The target is the bacterial toxin Doc.

Target sequence: MTEPIWINLRVIKAFHDRQINEHGGLPGLRDEGLLLSALSRPENSYHYSDPKPDVAELAAAYGFGLAKNHPFNDANKRTALIAMRLFLKLNGYDLAASPEDKYKTIIRVAASDISENELAQWIRKNLEEIKS

Starting antibody Fv, numbered sequentially along each chain: VH: EVQLVESGGGLVQPGRSLRLSCTASGFTGSLQLRSWVRQAPGKGLEWVAEIRGKDDGEHTEYAESVKGRFTISRDDSKSIVYLQMNSLRTEDTALYYCTREQVGDEGIPAYAALYMDVWGKGTTVTVSS VL: DIQMTQSPSSVSASVGDRVTITCRASQSKSLLVNWYQQKPGKAPKLLIYASNILESGVPSRFSGSGSGTDFTLTISSLQPEDFASYFCQQTYQVPLTFGGGTKVEME

Folding the sequences together gives this model.
Amino acid sequence: MTEPIWINLRVIKAFHDRQINEHGGLPGLRDEGLLLSALSRPENSYHYSDPKPDVAELAAAYGFGLAKNHPFNDANKRTALIAMRLFLKLNGYDLAASPEDKYKTIIRVAASDISENELAQWIRKNLEEIKS
Amino acid sequence: EVQLVESGGGLVQPGRSLRLSCTASGFTGSLQLRSWVRQAPGKGLEWVAEIRGKDDGEHTEYAESVKGRFTISRDDSKSIVYLQMNSLRTEDTALYYCTREQVGDEGIPAYAALYMDVWGKGTTVTVSS
Amino acid sequence: DIQMTQSPSSVSASVGDRVTITCRASQSKSLLVNWYQQKPGKAPKLLIYASNILESGVPSRFSGSGSGTDFTLTISSLQPEDFASYFCQQTYQVPLTFGGGTKVEME
């Protein structure tokens, strides 16, 4: 199909800033290279993988990358949830799970209780197409 | 509720300096990404500079036309952003607006783009012999 | 750098007319475009962000669309308060850039 709309670095940094400002935590980047890696991996996967990943696998790559790479001092899990949902909505989908289920899932990713592939399967199960 | 007020504009000769100030009030939420945009008389809008908050190390970026001459800075204790303008040229003559760049509501993150949701009234800088 | 080419530079229209303004980006990225309205002597005001999302309080006669390099702002039925200048903007990367503007004037 058409190439997905990718998450912009400036946008995700702005969302992280809002998470810290509104919900607390230690501000700032721990490692910018890890942020850039987490943001580039889904796009690289789309271009160089065979077969090409679907939208759920790409969203999972964002969420897994941010939760595991831990590029910010705080709010990495909250930012990972935002990134997954942002990517899906930019591309005509939404994540139809409760806020509580979303948060529990990303905690399990961070704790290494579920894999990136298992995260992709959970996203696919809860994927909803946006009409109009 | 959220307001940005610019000050410090005036008439100056080429080669001189001015410092613009932008005071923010009524803010809830983030004041992190702040920018200056200028508009020459009868012309369009030109982005001049931005400064990020402490979350991003207060990084600055400049339009090529002002790089090396203008310096953007911030004093968060006073909710002020400055634009130090050195070596002014006649082509710097413009109405200078300060703005806040914002990202979309967390409830609608799929439509997230950065956008300038708050603008001051502007302060006029005239550079003339 | 991403240049934004806006057309037309001006349009003469009457109340009730449909007005369409176009904006073309010099590069095809994951680009979203903002639209601003500026009335004479006033600061710009955000109308639309992310290409098609209306800012709170903006009348539904305004709409935005587009993807890739081509974006449009449409006013479905022009009202007296809509005579103004309109600017598109990209914020994907620095330098942030605006279109050259479109002045919508009473015929």

All structures and binding outcomes here are computational predictions, and none has been measured.

Trial 1 combines heavy-chain D56W and P109Q with light-chain T91Y, and predicted binding is far weaker than for the starting design. Originally, heavy-chain Asp56 rests against target Lys13, heavy-chain Pro109 grazes target Lys89, and the light-chain Thr91 backbone hydrogen-bonds to target Arg10. The variant cannot be placed reliably on Doc. The aromatic rings may crowd the interface, or losing proline may reshape CDR-H3. The starting design remains the current lead.

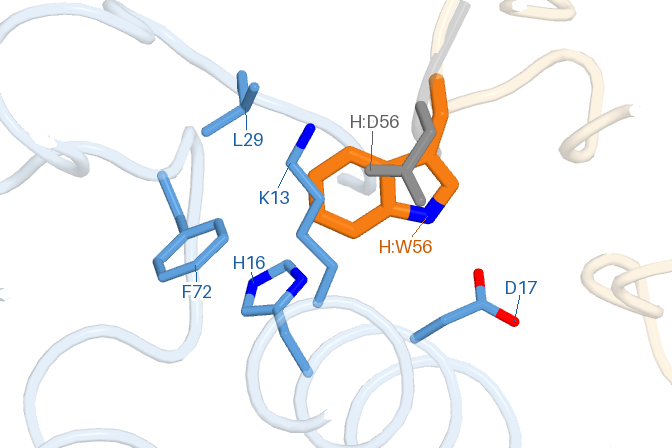
Heavy-chain D56W, with the old side chain in gray, the new one in orange, and target residues including Lys13, His16 and Asp17 in blue. These views use one predicted model apiece and draw its polar contacts as dashes; the text counts only contacts that most of the models share.

Trial 2 pairs heavy-chain S30N and A112Y, leaving predicted binding about the same. In CDR-H1, position 30 exchanges a hydrogen bond to target Asp17 for glancing contacts. In CDR-H3, tyrosine keeps alanine's contact with target Leu86 and extends to Lys89. The loss and gain may offset each other, and neither mutation is kept.

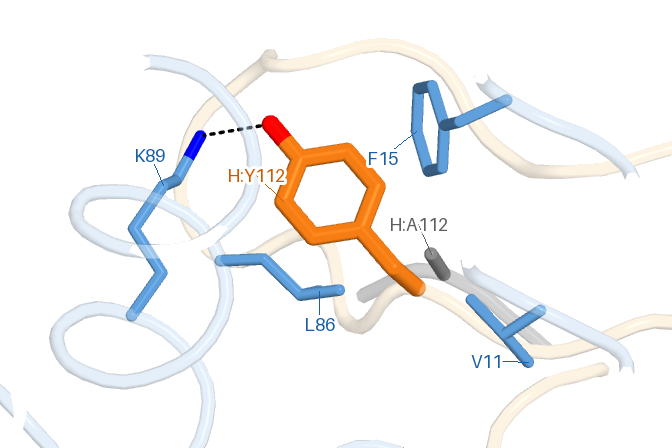
Heavy-chain A112Y with target Val11, Phe15, Leu86 and Lys89.

In trial 3, light-chain L32F outperforms the current lead in silico. Leucine at this CDR-L1 position only brushes target Leu90, whereas phenylalanine lies against both Ile5 and Leu90. The broad, nonpolar ring probably bridges two hydrophobic side chains that leucine cannot cover together. This variant becomes the current lead.

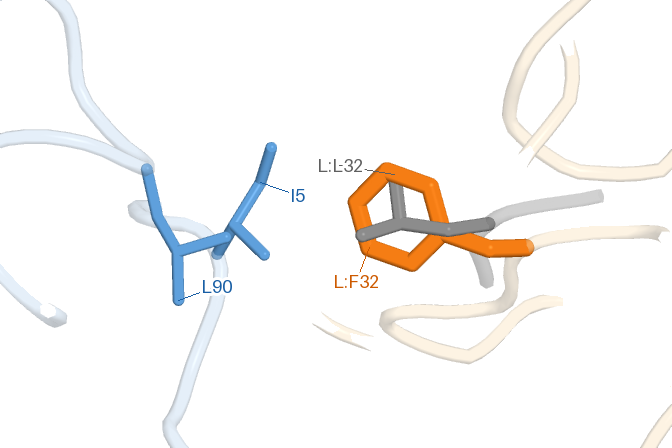
Light-chain L32F with target Ile5 and Leu90.

Trial 4, heavy-chain V103W, is predicted to bind more weakly. Valine in CDR-H3 fits against target Ala14 and Phe15 while its backbone hydrogen-bonds to Arg18. Tryptophan contacts target Val11 and Ala14, losing Phe15 and the hydrogen bond. The antibody also shifts, rearranging its CDR-H2 contacts, which suggests that the indole is too large for the site. Valine stays.

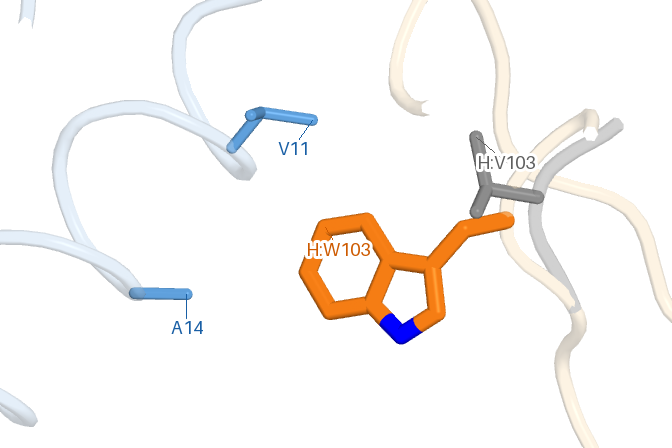
Heavy-chain V103W with target Val11 and Ala14, the old binder superimposed on the new pose.

With heavy-chain L114D in trial 5, predicted binding is far weaker. This CDR-H3 leucine lies against target Arg10, so aspartate might seem to offer a salt bridge, yet no dependable binding pose emerges. Arginine has a nonpolar stem as well as a charged tip, and covering it with a short, charged group probably sacrifices packing while costing desolvation energy. The mutation is dropped.

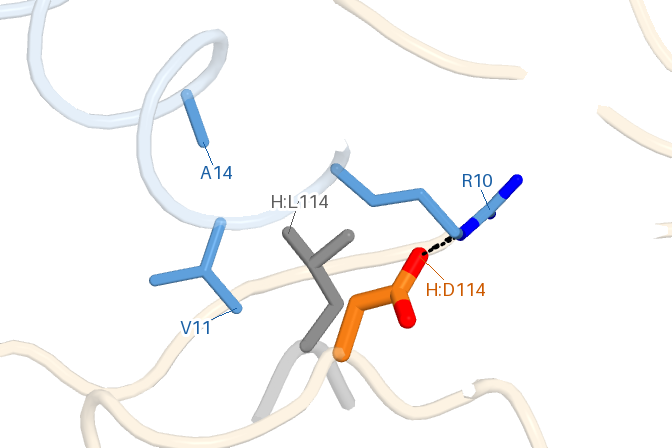
Heavy-chain L114D with target Arg10, Val11 and Ala14.

Trial 6 introduces heavy-chain G104Y, which underperforms in silico. The backbone hydrogen bond to target Arg18 survives, and heavy-chain Ile108 even gains contacts with target Ile82, Arg85 and Leu86, so the contacts do not explain the result. Glycine may permit a CDR-H3 conformation that larger residues strain, and it is retained.

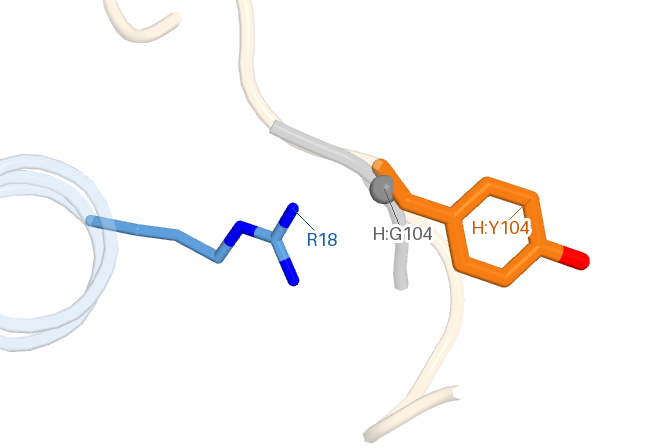
Heavy-chain G104Y with target Arg18.

Trial 7 joins heavy-chain S30G to light-chain F32Y and V94P, and predicted binding weakens. Heavy-chain position 30 trades its hydrogen bond to target Asp17 for a backbone bond to Asn21. Light-chain Pro94 meets target Arg10 more fully than valine does, but light-chain Tyr32 loses target Ile5 and keeps only Leu90. A hydroxyl may suit that hydrophobic patch poorly, although its effect is not isolated. None of the three is kept.

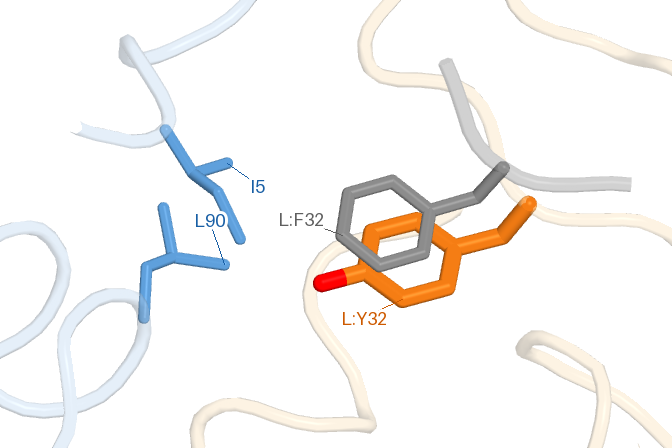
Light-chain F32Y with target Ile5 and Leu90.

Trial 8 makes heavy-chain D55A, G57L and I108K, and the variant is predicted to bind more tightly. In CDR-H2, Asp55 hydrogen-bonds to target His16 but sits near the likewise negative Asp17. Alanine gives up that bond, nestles against target Asp17 and Ile20, and hydrogen-bonds to Gly28, backbone to backbone. Heavy-chain positions 57 and 108 previously lack stable contacts; now Leu57 leans on target Gly28 and Lys108 grazes target Lys89. Reduced repulsion and added packing are plausible contributors, and all three mutations enter the current lead together.

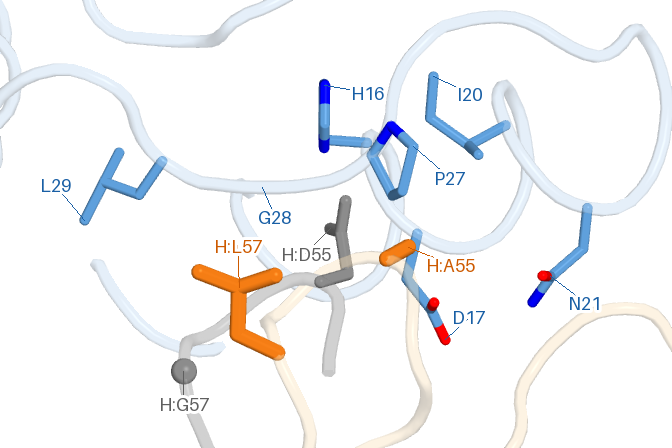
Heavy-chain D55A and G57L with target residues including His16, Asp17, Ile20, Pro27 and Gly28.

In trial 9, heavy-chain E106F and Y111K leave predicted binding essentially unchanged. Both lie in CDR-H3. Position 106 expands from contacting target Arg85 to covering Phe15, Ile82 and Leu86 as well. Position 111, however, loses its packing against target Phe15, Leu86, Lys89 and Leu90 and its hydrogen bond to the Lys89 backbone. One set of contacts replaces another, and the pair is not adopted.

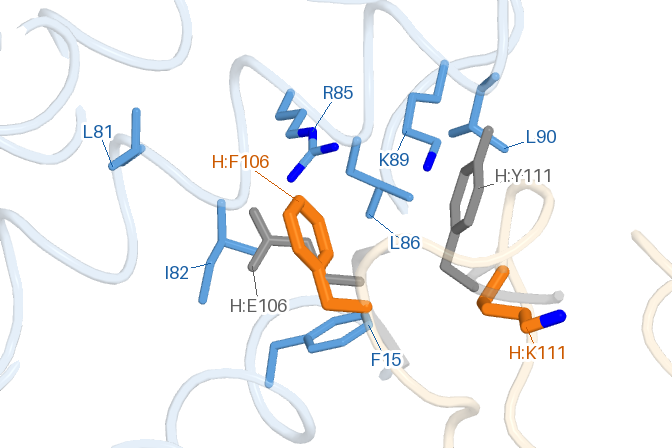
Heavy-chain E106F and Y111K with target residues including Phe15, Ile82, Arg85, Leu86 and Lys89.

Trial 10 tests heavy-chain Y111R alone, and it performs on a par with the current lead in silico. Arginine holds none of the tyrosine's contacts, although the heavy-chain Lys108 backbone gains a hydrogen bond to target Lys89. Tyrosine stays, but it appears more replaceable than its extensive contacts suggest.

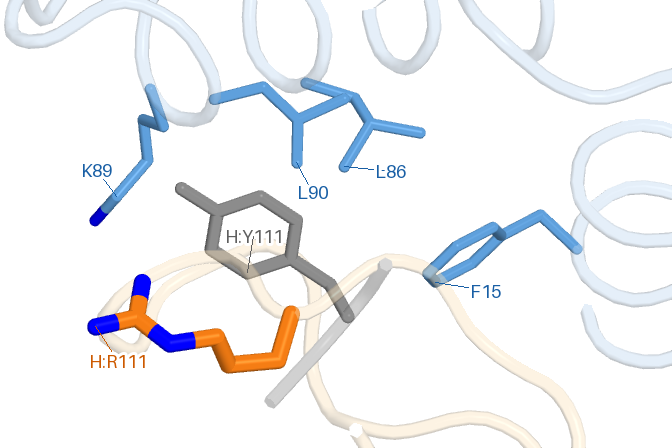
Heavy-chain Y111R with target Phe15, Leu86, Lys89 and Leu90.

Heavy-chain G104Q, D105G and A113I make up trial 11, which is predicted to bind more weakly. Gln104 preserves the backbone bond to target Arg18, position 105 still skims target Arg18 but no longer Phe15, and position 113 remains in marginal contact with target Val11. These small differences explain little. Moving a glycine along CDR-H3 may alter the loop's preferred shape, and the set is discarded.

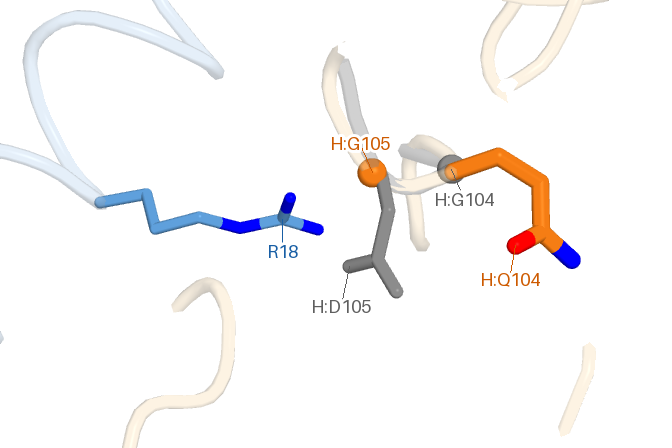
Heavy-chain G104Q and D105G with target Arg18.

Trial 12 combines heavy-chain L31N, E101Q and G104I and underperforms in silico. Position 31 lets go of target Ala14 and Asp17, the salt bridge from position 101 to target Arg10 becomes a hydrogen bond, and position 104 loses its backbone bond to target Arg18. Heavy-chain Gln102 and Tyr111 lose contacts too. Removing the charge and disturbing CDR-H3 could both matter, and the current lead stands.

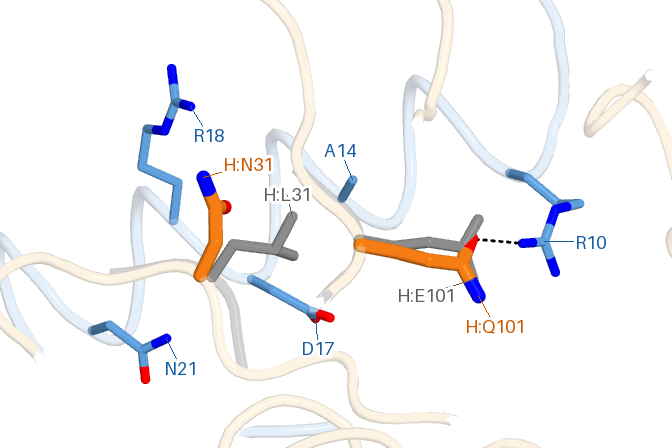
Heavy-chain L31N and E101Q with target Arg10, Ala14, Asp17, Arg18 and Asn21.

With light-chain F32V in trial 13, predicted binding is weaker. Phenylalanine spans target Ile5 and Leu90, while valine makes no lasting contact. Since leucine also does less well here, hydrophobicity alone seems insufficient without the reach to cover both residues. Phenylalanine is retained.

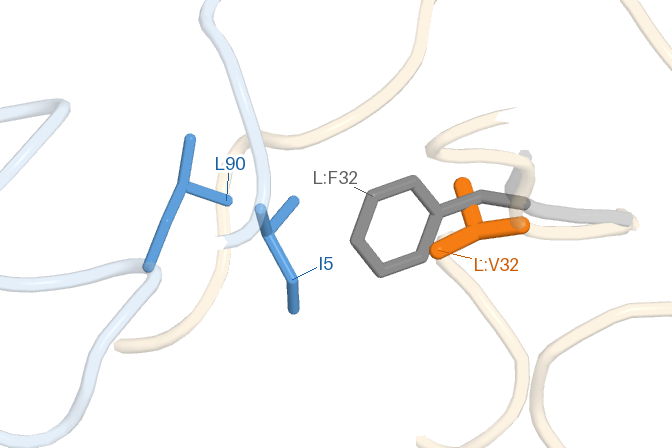
Light-chain F32V with target Ile5 and Leu90.

Trial 14, heavy-chain L31H, makes little difference to predicted binding. Leucine rests on target Ala14 and Asp17, whereas histidine contacts and hydrogen-bonds to Asn21. Meanwhile, heavy-chain Ser30 loses its backbone bond to that same asparagine. This looks like an even exchange within CDR-H1, and it is not carried forward.

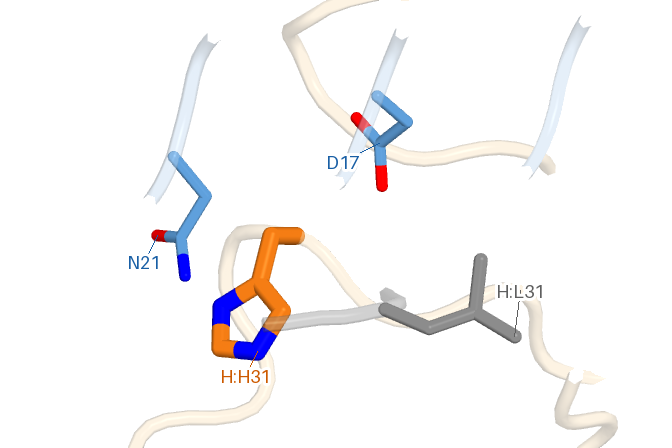
Heavy-chain L31H with target Asp17 and Asn21, the old binder superimposed on the new pose.

Trial 15 pairs heavy-chain Q102E with light-chain T91W, and the variant underperforms in silico. Heavy-chain position 102 turns its hydrogen bond with target Arg18 into a salt bridge. In CDR-L3, tryptophan keeps the backbone bond to target Arg10 and adds packing against Asn8 and Val11. These apparent gains do not account for the outcome; burying a charge or accommodating the ring may cost more than it returns. Both mutations are dropped.

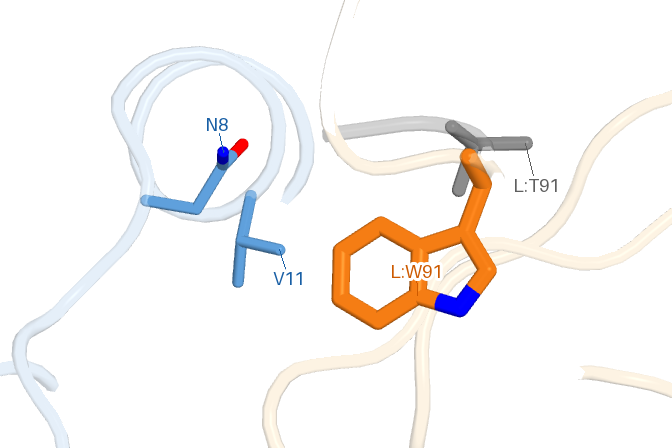
Light-chain T91W with target Asn8 and Val11.

In trial 16, heavy-chain D56S and E106L give stronger predicted binding. Asp56 only skirts target Lys13, Asp17 and Leu29, whereas serine hydrogen-bonds to Asp17. That target aspartate also gains a salt bridge with heavy-chain Arg52, although heavy-chain Ser30 and Leu31 lose contacts. At position 106, leucine extends glutamate's contact with target Arg85 to Phe15, Ile82 and Leu86, and its backbone hydrogen-bonds to Lys89. Removing an acid near another acid and covering a hydrophobic patch may both help. The pair joins the current lead.

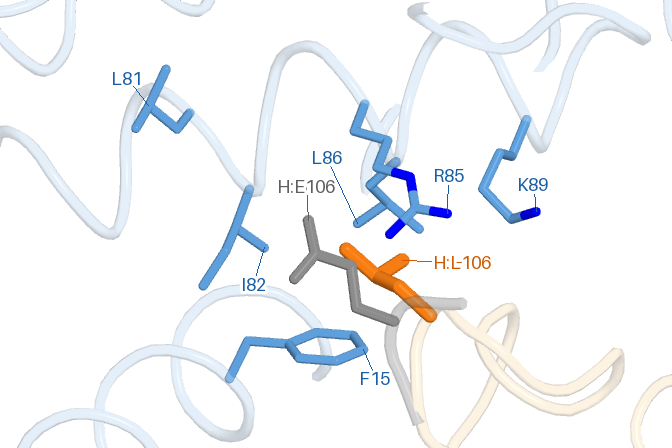
Heavy-chain E106L with target residues including Phe15, Ile82, Arg85, Leu86 and Lys89.

Trial 17 combines heavy-chain L31H and light-chain Y92N, and predicted binding holds about level. Heavy-chain Leu31 now has no stable partner, while histidine reaches target Asn21. Light-chain Asn92 keeps the backbone bond to target Asn8 and replaces tyrosine's packing with another hydrogen bond, and light-chain Lys29 gains a salt bridge to target Glu43. The new contacts apparently bring no net advantage, so neither mutation is kept.

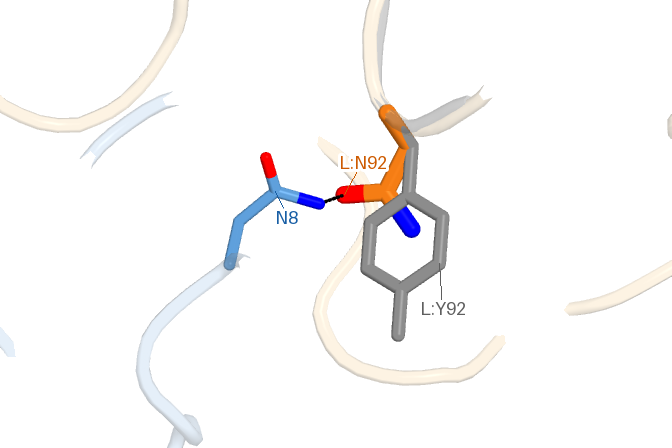
Light-chain Y92N with target Asn8.

The best design overall comes from trial 16. It carries heavy-chain D55A, D56S, G57L, E106L and I108K with light-chain L32F, has a confidently modelled interface, and is predicted to bind far more tightly than the starting design.

Final sequence: VH: EVQLVESGGGLVQPGRSLRLSCTASGFTGSLQLRSWVRQAPGKGLEWVAEIRGKASLEHTEYAESVKGRFTISRDDSKSIVYLQMNSLRTEDTALYYCTREQVGDLGKPAYAALYMDVWGKGTTVTVSS VL: DIQMTQSPSSVSASVGDRVTITCRASQSKSLFVNWYQQKPGKAPKLLIYASNILESGVPSRFSGSGSGTDFTLTISSLQPEDFASYFCQQTYQVPLTFGGGTKVEME

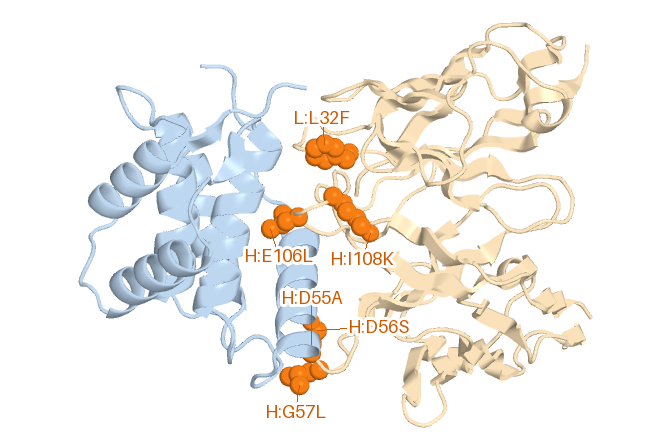
The final complex, with Doc in pale blue, the antibody in pale orange, and side chains that differ from the start as orange spheres.

The predictions favor a binder that surrounds Doc's helix from Arg10 to Arg18 with complementary chemistry. Target Arg10 takes salt bridges from heavy-chain Glu50 and Glu101, a backbone hydrogen bond from light-chain Thr91, and nonpolar cover from heavy-chain Leu114. Near target Asp17, the favored combination has small, neutral residues at heavy-chain 55 and 56, with heavy-chain Arg52 supplying the opposite charge and Leu57 covering target Pro27 and Gly28. Target Arg18 is held by the backbone of heavy-chain 103 and 104, where compact valine and glycine are preferred.

On the neighboring hydrophobic surface, the predictions favor phenylalanine at light-chain 32 to span target Ile5 and Leu90. Leucine at heavy-chain 106, tested only alongside D56S, covers target Phe15, Ile82 and Leu86. Heavy-chain positions 31 and 111 appear more tolerant of change.

The predictions argue against aspartate at heavy-chain 114, bulky residues at heavy-chain 103 or 104, and a short side chain at light-chain 32. Large aromatics at light-chain 91 are also suspect, though they appear only in combinations. Extra contacts alone do not ensure stronger predicted binding: the favored designs cover Doc's hydrophobic patches and keep acids away from its Asp17 while preserving the contacts to its Arg10 and Arg18.